# Substitutions in a minibinder against a DUF3263 protein

The target was a DUF3263 domain-containing protein from Actinomycetota.

Target sequence: MTGGVLAYCFQKDEDQRVELTERDREILEFERSWWTVDVPKDQQIQEKFNLSVTRYHQILVELLDMPAAAIYDPLVIRRLQRQRDRRRQARLDAMAEETTTSTASTGEDK

Starting minibinder: SDERAIRRFSRQARRLSRSVAVLAIARGWSKEEIEDMLGAILDFIEQSARKQIEDERLLARFKRYVRRYLRSVYRYLMAQ

Predicted complex (target, then binder):
């Protein structure tokens, strides 16, 4: 077994990943350029990596916080981190609006 | 309205991507830099549109439009 397979299989003795596998690098390059191809992203993920969308995004989440990933492709990592942060902020804003709207309107009518 | 928002975001996407194209040519940006900057525009526009376009079918159509437009800019830059 190559170290890369064991690393992203979340083996107990490899709980924290410190080095990028070749597939990790390919995923980062794909995140930079997937939109340049006129094929849905999920289809591209399955065809290129033979991964479920869920498994792919689990790997990606781990990569976003790895120093080695930020060193390998700082621009894509920075962009993806900003996207994650904006989604989180949007969820927090939506929850705040929902609470305010609930108290200000009779949403139960709908 | 959703239609007004779509027109606004479409103009913004075109404006931002044209600015990126001018800078990319003037500065001799690499393929990676161009992909990152146009990708950032895409992310920003789609996230902004998701907040304001209520009809999911219209949002999906808008997202396909923006992607096609940014691909055309990308292909133009790759040909330089």
């Amino acid at each position: 077994m190559t170290g890369g397979v064991l690393a992203y299989c979340f083996q107990k003795d490899e709980d924290q990943r410190v080095e990028l596998t070749e597939r990790d690098r390919e995923i980062l390059e794909f995140e930079r350029s997937w939109w340049t191809v006129d094929v849905p992203k999920d289809q591209q993920i399955q065809e290129k990596f033979n991964l479920s969308v869920t498994r792919y995004h689990q790997i990606l989440v781990e990569l976003l916080d790895m120093p080695a990933a930020a060193i390998y492709d700082p621009l894509v990592i920075r962009r993806l981190q900003r996207q994650r942060d904006r989604r989180r902020q949007a969820r927090l804003d939506a929850m705040a609006e929902e609470t305010t709207t609930s108290t200000a309107s009779t949403g139960e009518d709908k | 309205s959703d239609e007004r928002a779509i027109r606004r975001f479409s103009r913004q996407a075109r404006r931002l991507s044209r600015s990126v194209a001018v800078l990319a040519i003037a500065r001799g940006w690499s393929k990676e830099e161009i992909e990152d900057m146009l990708g950032a525009i895409l992310d920003f526009i789609e996230q902004s549109a998701r907040k304001q376009i209520e009809d999911e079918r219209l949002l999906a159509r808008f997202k396909r439009y923006v992607r096609r437009y940014l691909r055309s800019v990308y292909r133009y830059l790759m040909a330089q």

Nothing was measured in the laboratory; every structure and every effect on binding was a computed prediction.

## Helix 2 and the target's arginines

The first step was D36N, in helix 2 of the binder, where the aspartate rested against the target's L75. In the prediction, the change seemed to hurt badly. The variant could not be placed reliably on the target, leaving no new contacts to explain why so conservative a swap mattered. The starting sequence remained the working design.

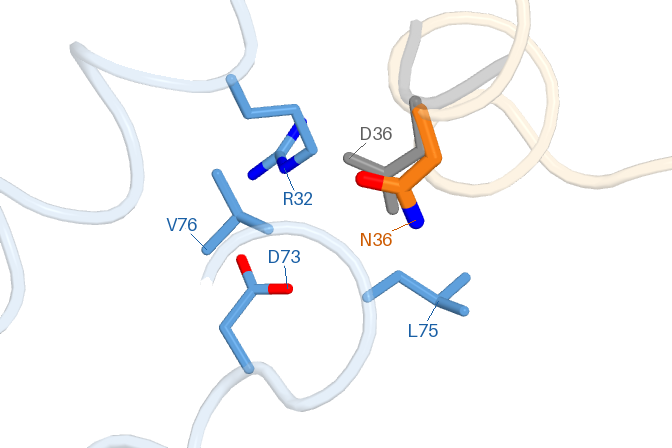
D36N laid onto the earlier pose, with the old side chain in gray, the new one in orange and target residues R32, D73, L75 and V76 in blue. In every panel, a dashed line is a polar contact in that particular model; the text counts only contacts that most of the models share.

Next came E32D/L38Y, at helix 2 positions that lay against the target's R32 and W35, respectively. Applied to this binder, the pair was predicted to be highly detrimental to binding, and it was dropped. No dependable complex emerged. The shorter acid may have lacked reach, or the tyrosine may have crowded the tryptophan, but this step could not separate the two.

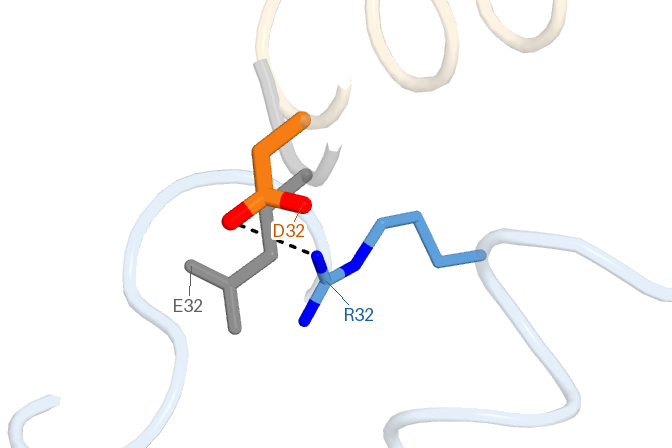
E32D beside the target's R32.

A40E/F44I lay farther along helix 2, where A40 grazed the target's R79 and F44 leaned on its R86. With these substitutions built in, the target was expected to find the binder a far tighter partner, and the variant became the working design. E40 lay against target R79 and formed salt bridges with R82 and R86, while I44 kept the contact with R86. The binder's D43 also gained a salt bridge to that arginine. An acid among positive side chains was a plausible source of the gain, although neither substitution was tested alone.

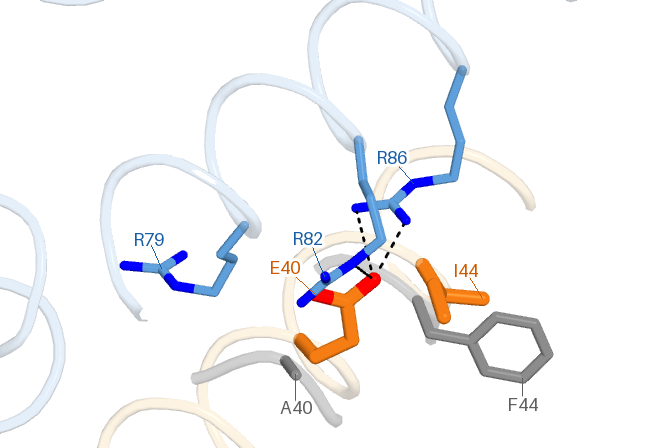
A40E/F44I with target residues R79, R82 and R86.

D36N was then applied to this new background, in which D36 touched the target's L75 and formed a salt bridge with its R79. Modelled in complex with the target, the variant was seemingly a stronger binder, and it was carried forward. N36 stayed against target L75, reached R32 and hydrogen-bonded to R79, although the binder's D43 lost its bridge to target R86. Perhaps, with E40 supplying negative charge nearby, a neutral amide now sufficed. The same substitution had given opposite results in two backgrounds, a reason to retest a change once its surroundings have altered.

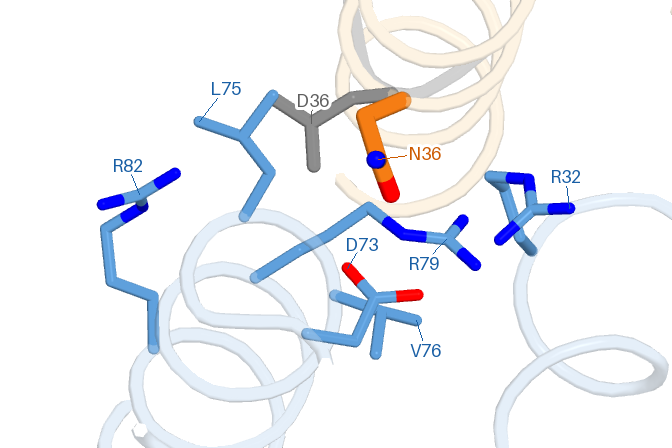
D36N among target residues R32, L75, V76, R79 and R82.

## The surface facing target W35 and R79

G39A added a methyl group to helix 2 where the glycine only brushed the target's W35 and R79. The predicted direction for binding was sharply downward, so glycine stayed. The alanine pressed on both target residues, but binder N36 lost contact with target R32. Binder D43 gave up its salt bridge to target R79 and traded its hydrogen bond to Q83 for simple packing. Even a methyl may have acted as a wedge, disturbing polar contacts on either side.

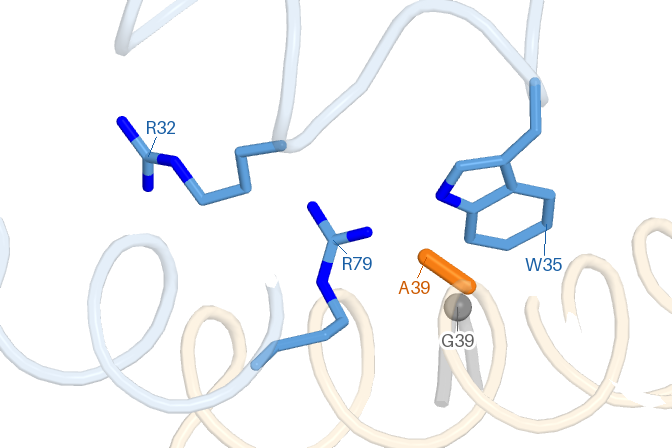
G39A with target residues R32, W35 and R79.

E35W replaced a helix 2 glutamate that lay along the target's R32 and paired with its charge. With tryptophan present, the binder's hold was predicted to loosen greatly, and the substitution was set aside. The model found no trustworthy arrangement of the two proteins. Loss of the salt bridge was a likely cause, possibly compounded by the ring's bulk.

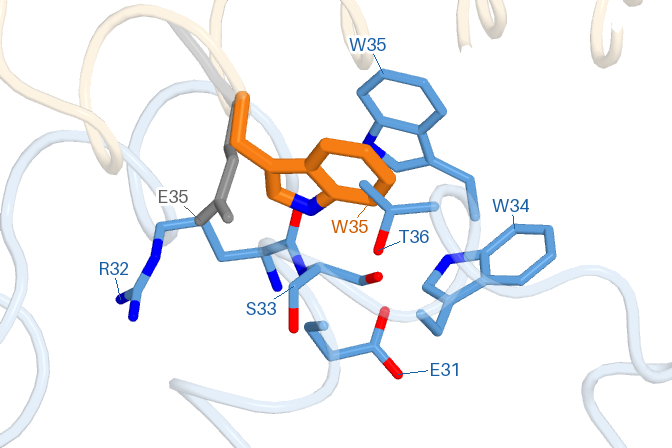
E35W laid onto the earlier pose, with target residues E31 through T36.

The following step, L38F, changed only the helix 2 leucine that sat against the target's W35. The change seemed to hurt predicted binding severely, and leucine was retained. The variant had no well-defined bound position. Together with the earlier tyrosine variant, this suggested that the space beside the tryptophan suited a branched aliphatic side chain better than a rigid ring.

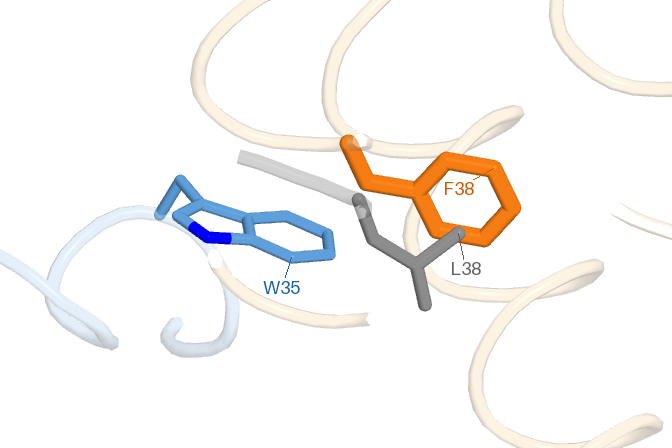
L38F beside the target's W35.

E40F exchanged the helix 2 glutamate that rested on target R79 and bridged to R82 and R86. In this binder, it was predicted to be strongly detrimental to binding and was not kept. No reliable complex was obtained. A phenyl ring can stack against arginine, but that apparently could not replace a negative charge here.

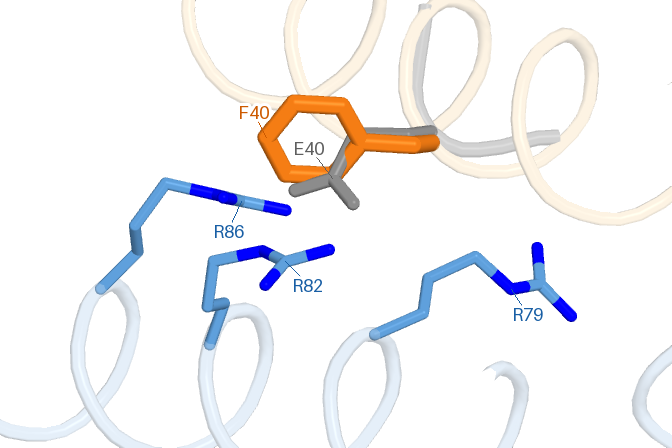
E40F laid onto the earlier pose, with target residues R79, R82 and R86.

G39L/Y74D altered two helices at once. G39 in helix 2 lightly touched the target's W35 and R79, while Y74 in helix 3 covered its W35 and T36. With both substitutions, the target was expected to find the binder a much looser partner, so the working design stood. The binding geometry became uncertain. Leucine may have overfilled a narrow gap, and aspartate would have put a charge where an aromatic ring had met the tryptophan. Either could have been responsible.

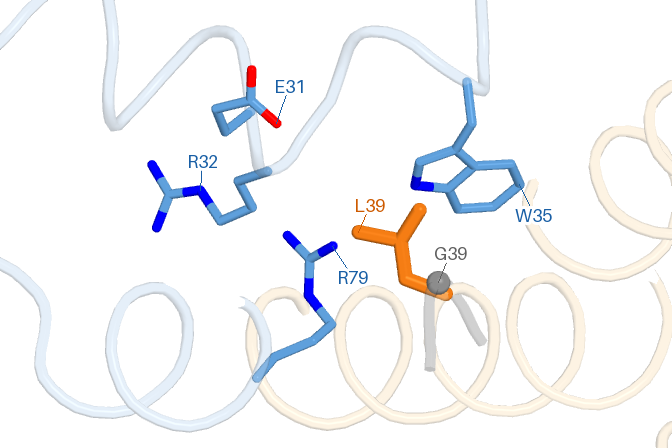
G39L with target residues E31, R32, W35 and R79.

## Contacts around target R86, D38 and R32

I44Q put a polar amide in place of the helix 2 isoleucine that lay against the target's R86. As modelled, the variant was seemingly a far weaker binder, and it was discarded. It could not be positioned with any certainty. Both phenylalanine and isoleucine had made this contact, so the site may have favored a nonpolar surface against the arginine's hydrocarbon stem.

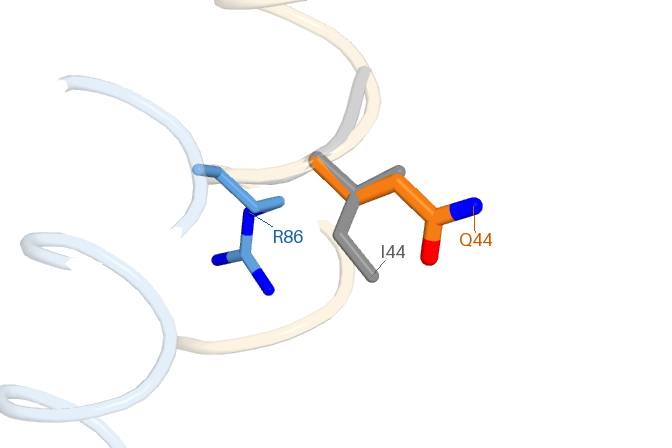
I44Q laid onto the earlier pose, beside the target's R86.

R71L fell in helix 3. The arginine had touched target W35, T36 and D38, hydrogen-bonded to the backbone of W35 and V37, and formed a salt bridge with D38. Predicted binding moved downward, and arginine was kept. L71 touched only target T36, and binder D43 lost its hydrogen bond to target Q83. The binder's R67 took over the backbone hydrogen bonds, which may have cushioned the loss, but nothing replaced the salt bridge.

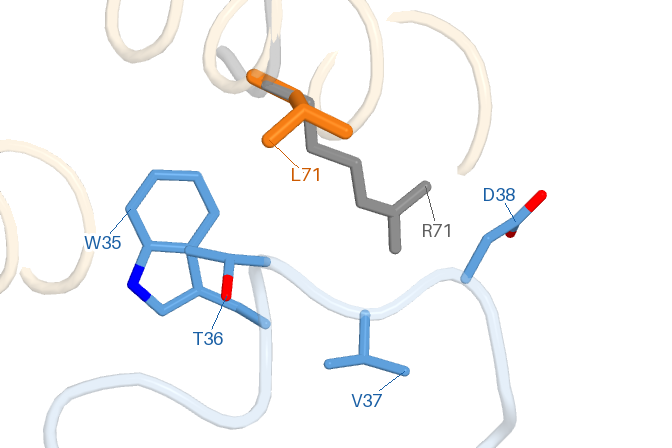
R71L with target residues W35, T36, V37 and D38.

E40Y returned to the helix 2 glutamate facing the target's R79, R82 and R86. With tyrosine there, the binder's hold was expected to slacken greatly, and E40 remained. The model offered no convincing complex. A hydroxyl on the ring did not restore what phenylalanine had lacked, strengthening the inference that this position needed the acid.

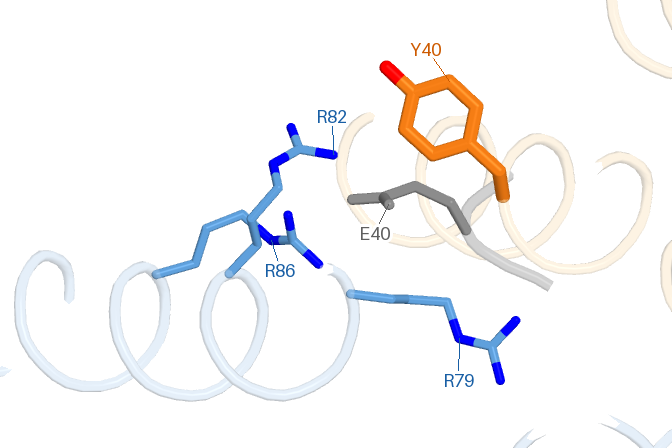
E40Y with target residues R79, R82 and R86.

E35F placed another aromatic residue at the helix 2 site whose glutamate paired with the target's R32. In the model, the change seemed to hurt a great deal, and it was rejected. F35 touched target R32, S33 and T36 but could form no salt bridge. Meanwhile, binder N36 parted from target R32, and binder Y74 from target W35 and T36. The ring's broader contact probably did not repay the lost charge pairing and the disruption of its neighbors.

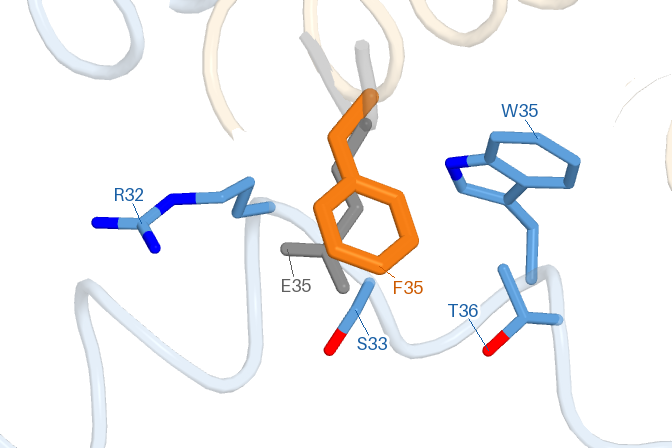
E35F with target residues R32, S33, W35 and T36.

## The far end of helix 2 and the adjoining loop

Q47A shortened a helix 2 glutamine that lay against the target's R86 and hydrogen-bonded to its backbone. Applied to the working design, it was predicted to be very detrimental to binding, so glutamine stayed. The alanine made no lasting contact, and the binder shifted on the target. N36 lost its hydrogen bond to target R79, and I44 came away from target R86. The cost may have arisen more from this wider movement than from the glutamine's own contacts.

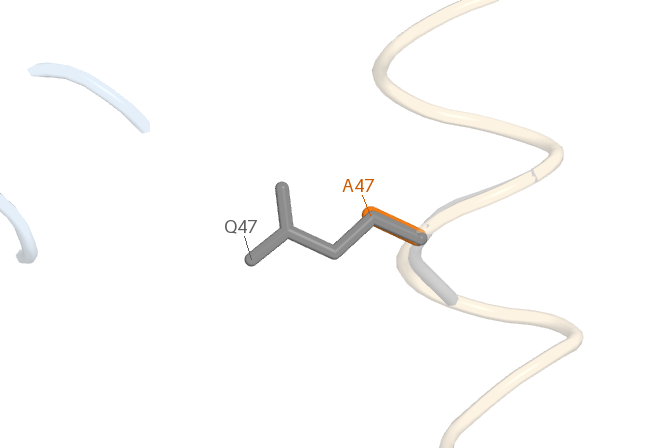
Q47A, with the old binder laid onto the new pose and no target residue near enough to draw.

D55S changed a residue in the loop after helix 2 that had no persistent contact with the target. With serine built in, the target was predicted to find the binder a far tighter partner, and this became the working design. S55 made no persistent contact either. Elsewhere, binder D43 settled against target Q83 and regained its salt bridge to R86, while binder Q47 lost its contacts with that arginine. An indirect effect through loop shape or overall charge was possible, but the contacts did not establish a cause.

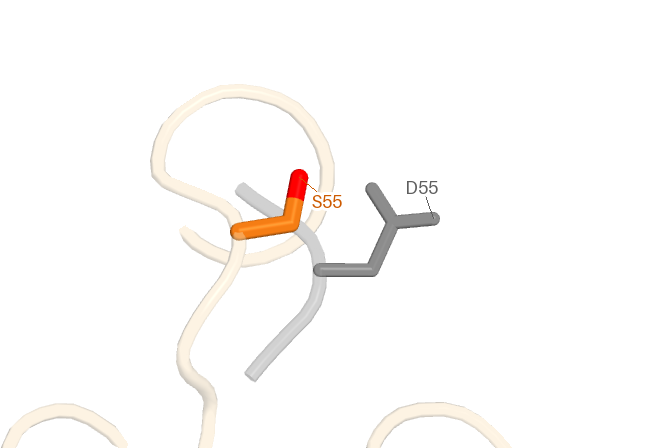
D55S, with no target residue near enough to draw.

## Helix 2 beside target L75

E33W/G39N changed two helix 2 residues with only glancing contacts, E33 with the target's L75 and G39 with its W35 and R79. Modelled with the target, the variant appeared to be a weaker binder and was not carried forward. W33 lay against target L75, while N39 pressed on target W35 and R79 and hydrogen-bonded to the backbone of E31 and R32. Binder D43 switched its salt bridge from target R79 to R82, and binder Q47 touched target R86 again. However, N36 lost its hydrogen bond to target R79, and E40 its bridge to target R86. The disturbed arginine contacts may have outweighed the additions, though neither substitution could be blamed alone.

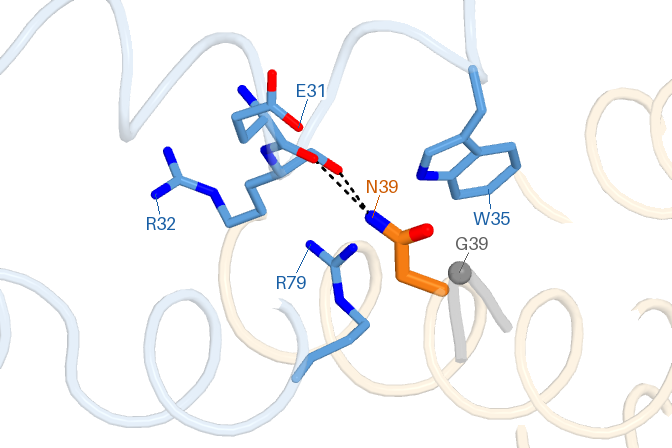
G39N with target residues E31, R32, W35 and R79.

E33F/N36W also lay in helix 2, where E33 skimmed the target's L75 and N36 touched its R32 and L75 and hydrogen-bonded to R79. The predicted direction for binding was downward, and the working design was unchanged. Both rings met target L75, and W36 also bonded to that residue's backbone and touched V76. The hydrogen bond to target R79 disappeared, as did binder D43's salt bridge to it, while target R86 lost its bridge to binder E40 and its contact with binder I44. Added hydrophobic contact again seemed a poor trade for the arginine network.

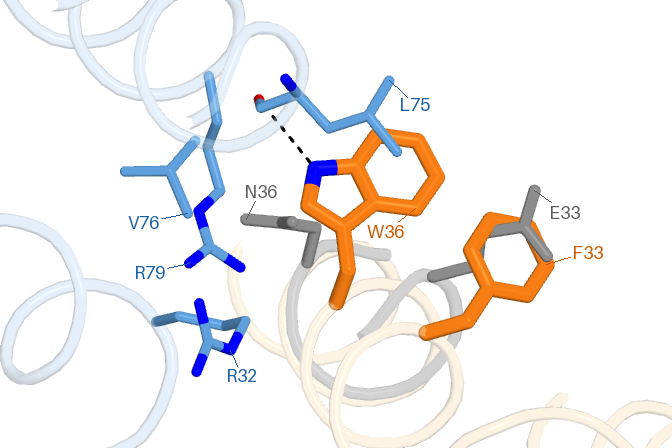
E33F/N36W with target residues R32, L75, V76 and R79.

## The interface as a whole

The best design carried D36N/A40E/F44I/D55S. It was predicted to bind far better than the starting minibinder, and its interface was modelled with confidence.

Final sequence: SDERAIRRFSRQARRLSRSVAVLAIARGWSKEEIENMLGEILDIIEQSARKQIESERLLARFKRYVRRYLRSVYRYLMAQ

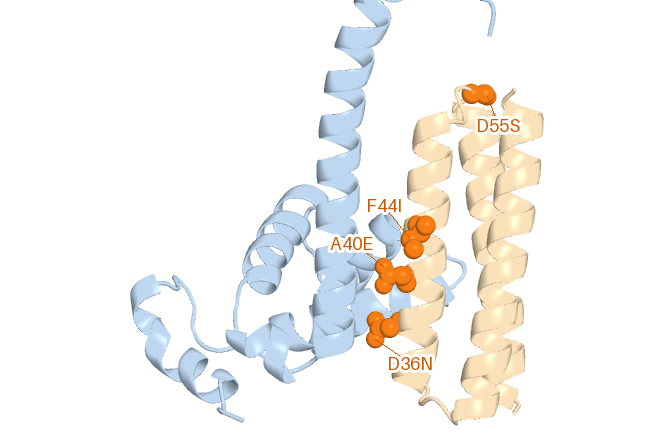
The whole final complex, with the target in pale blue, the binder in pale orange and the side chains changed by D36N/A40E/F44I/D55S as orange spheres.

The predictions favored a binder that met the target's arginines with acids: E35 against target R32, and E40 and D43 against the cluster of target R79, R82 and R86. Nonpolar I44 supported this network, and a neutral amide at position 36 was preferred once A40E/F44I was present. The binder's basic residues answered the target's acids. R71 paired with target D38 while bonding to the nearby backbone, and K51, which was never varied, paired with target D93.

Around the target's W35, the favored surface consisted of the binder's L38, L42, L70 and Y74, with glycine at position 39 apparently allowing a close approach. Away from the interface, serine was preferred to aspartate at loop position 55, for reasons that remained unclear.

The predictions argued against aromatic rings at binder positions 35, 38 and 40, and against I44Q, Q47A and R71L. Every variant with a side chain at position 39 also fared worse, as did both pairs that brought large rings against target L75. Overall, the modelled target rewarded matched charges and a close fit around its tryptophan more than added bulk.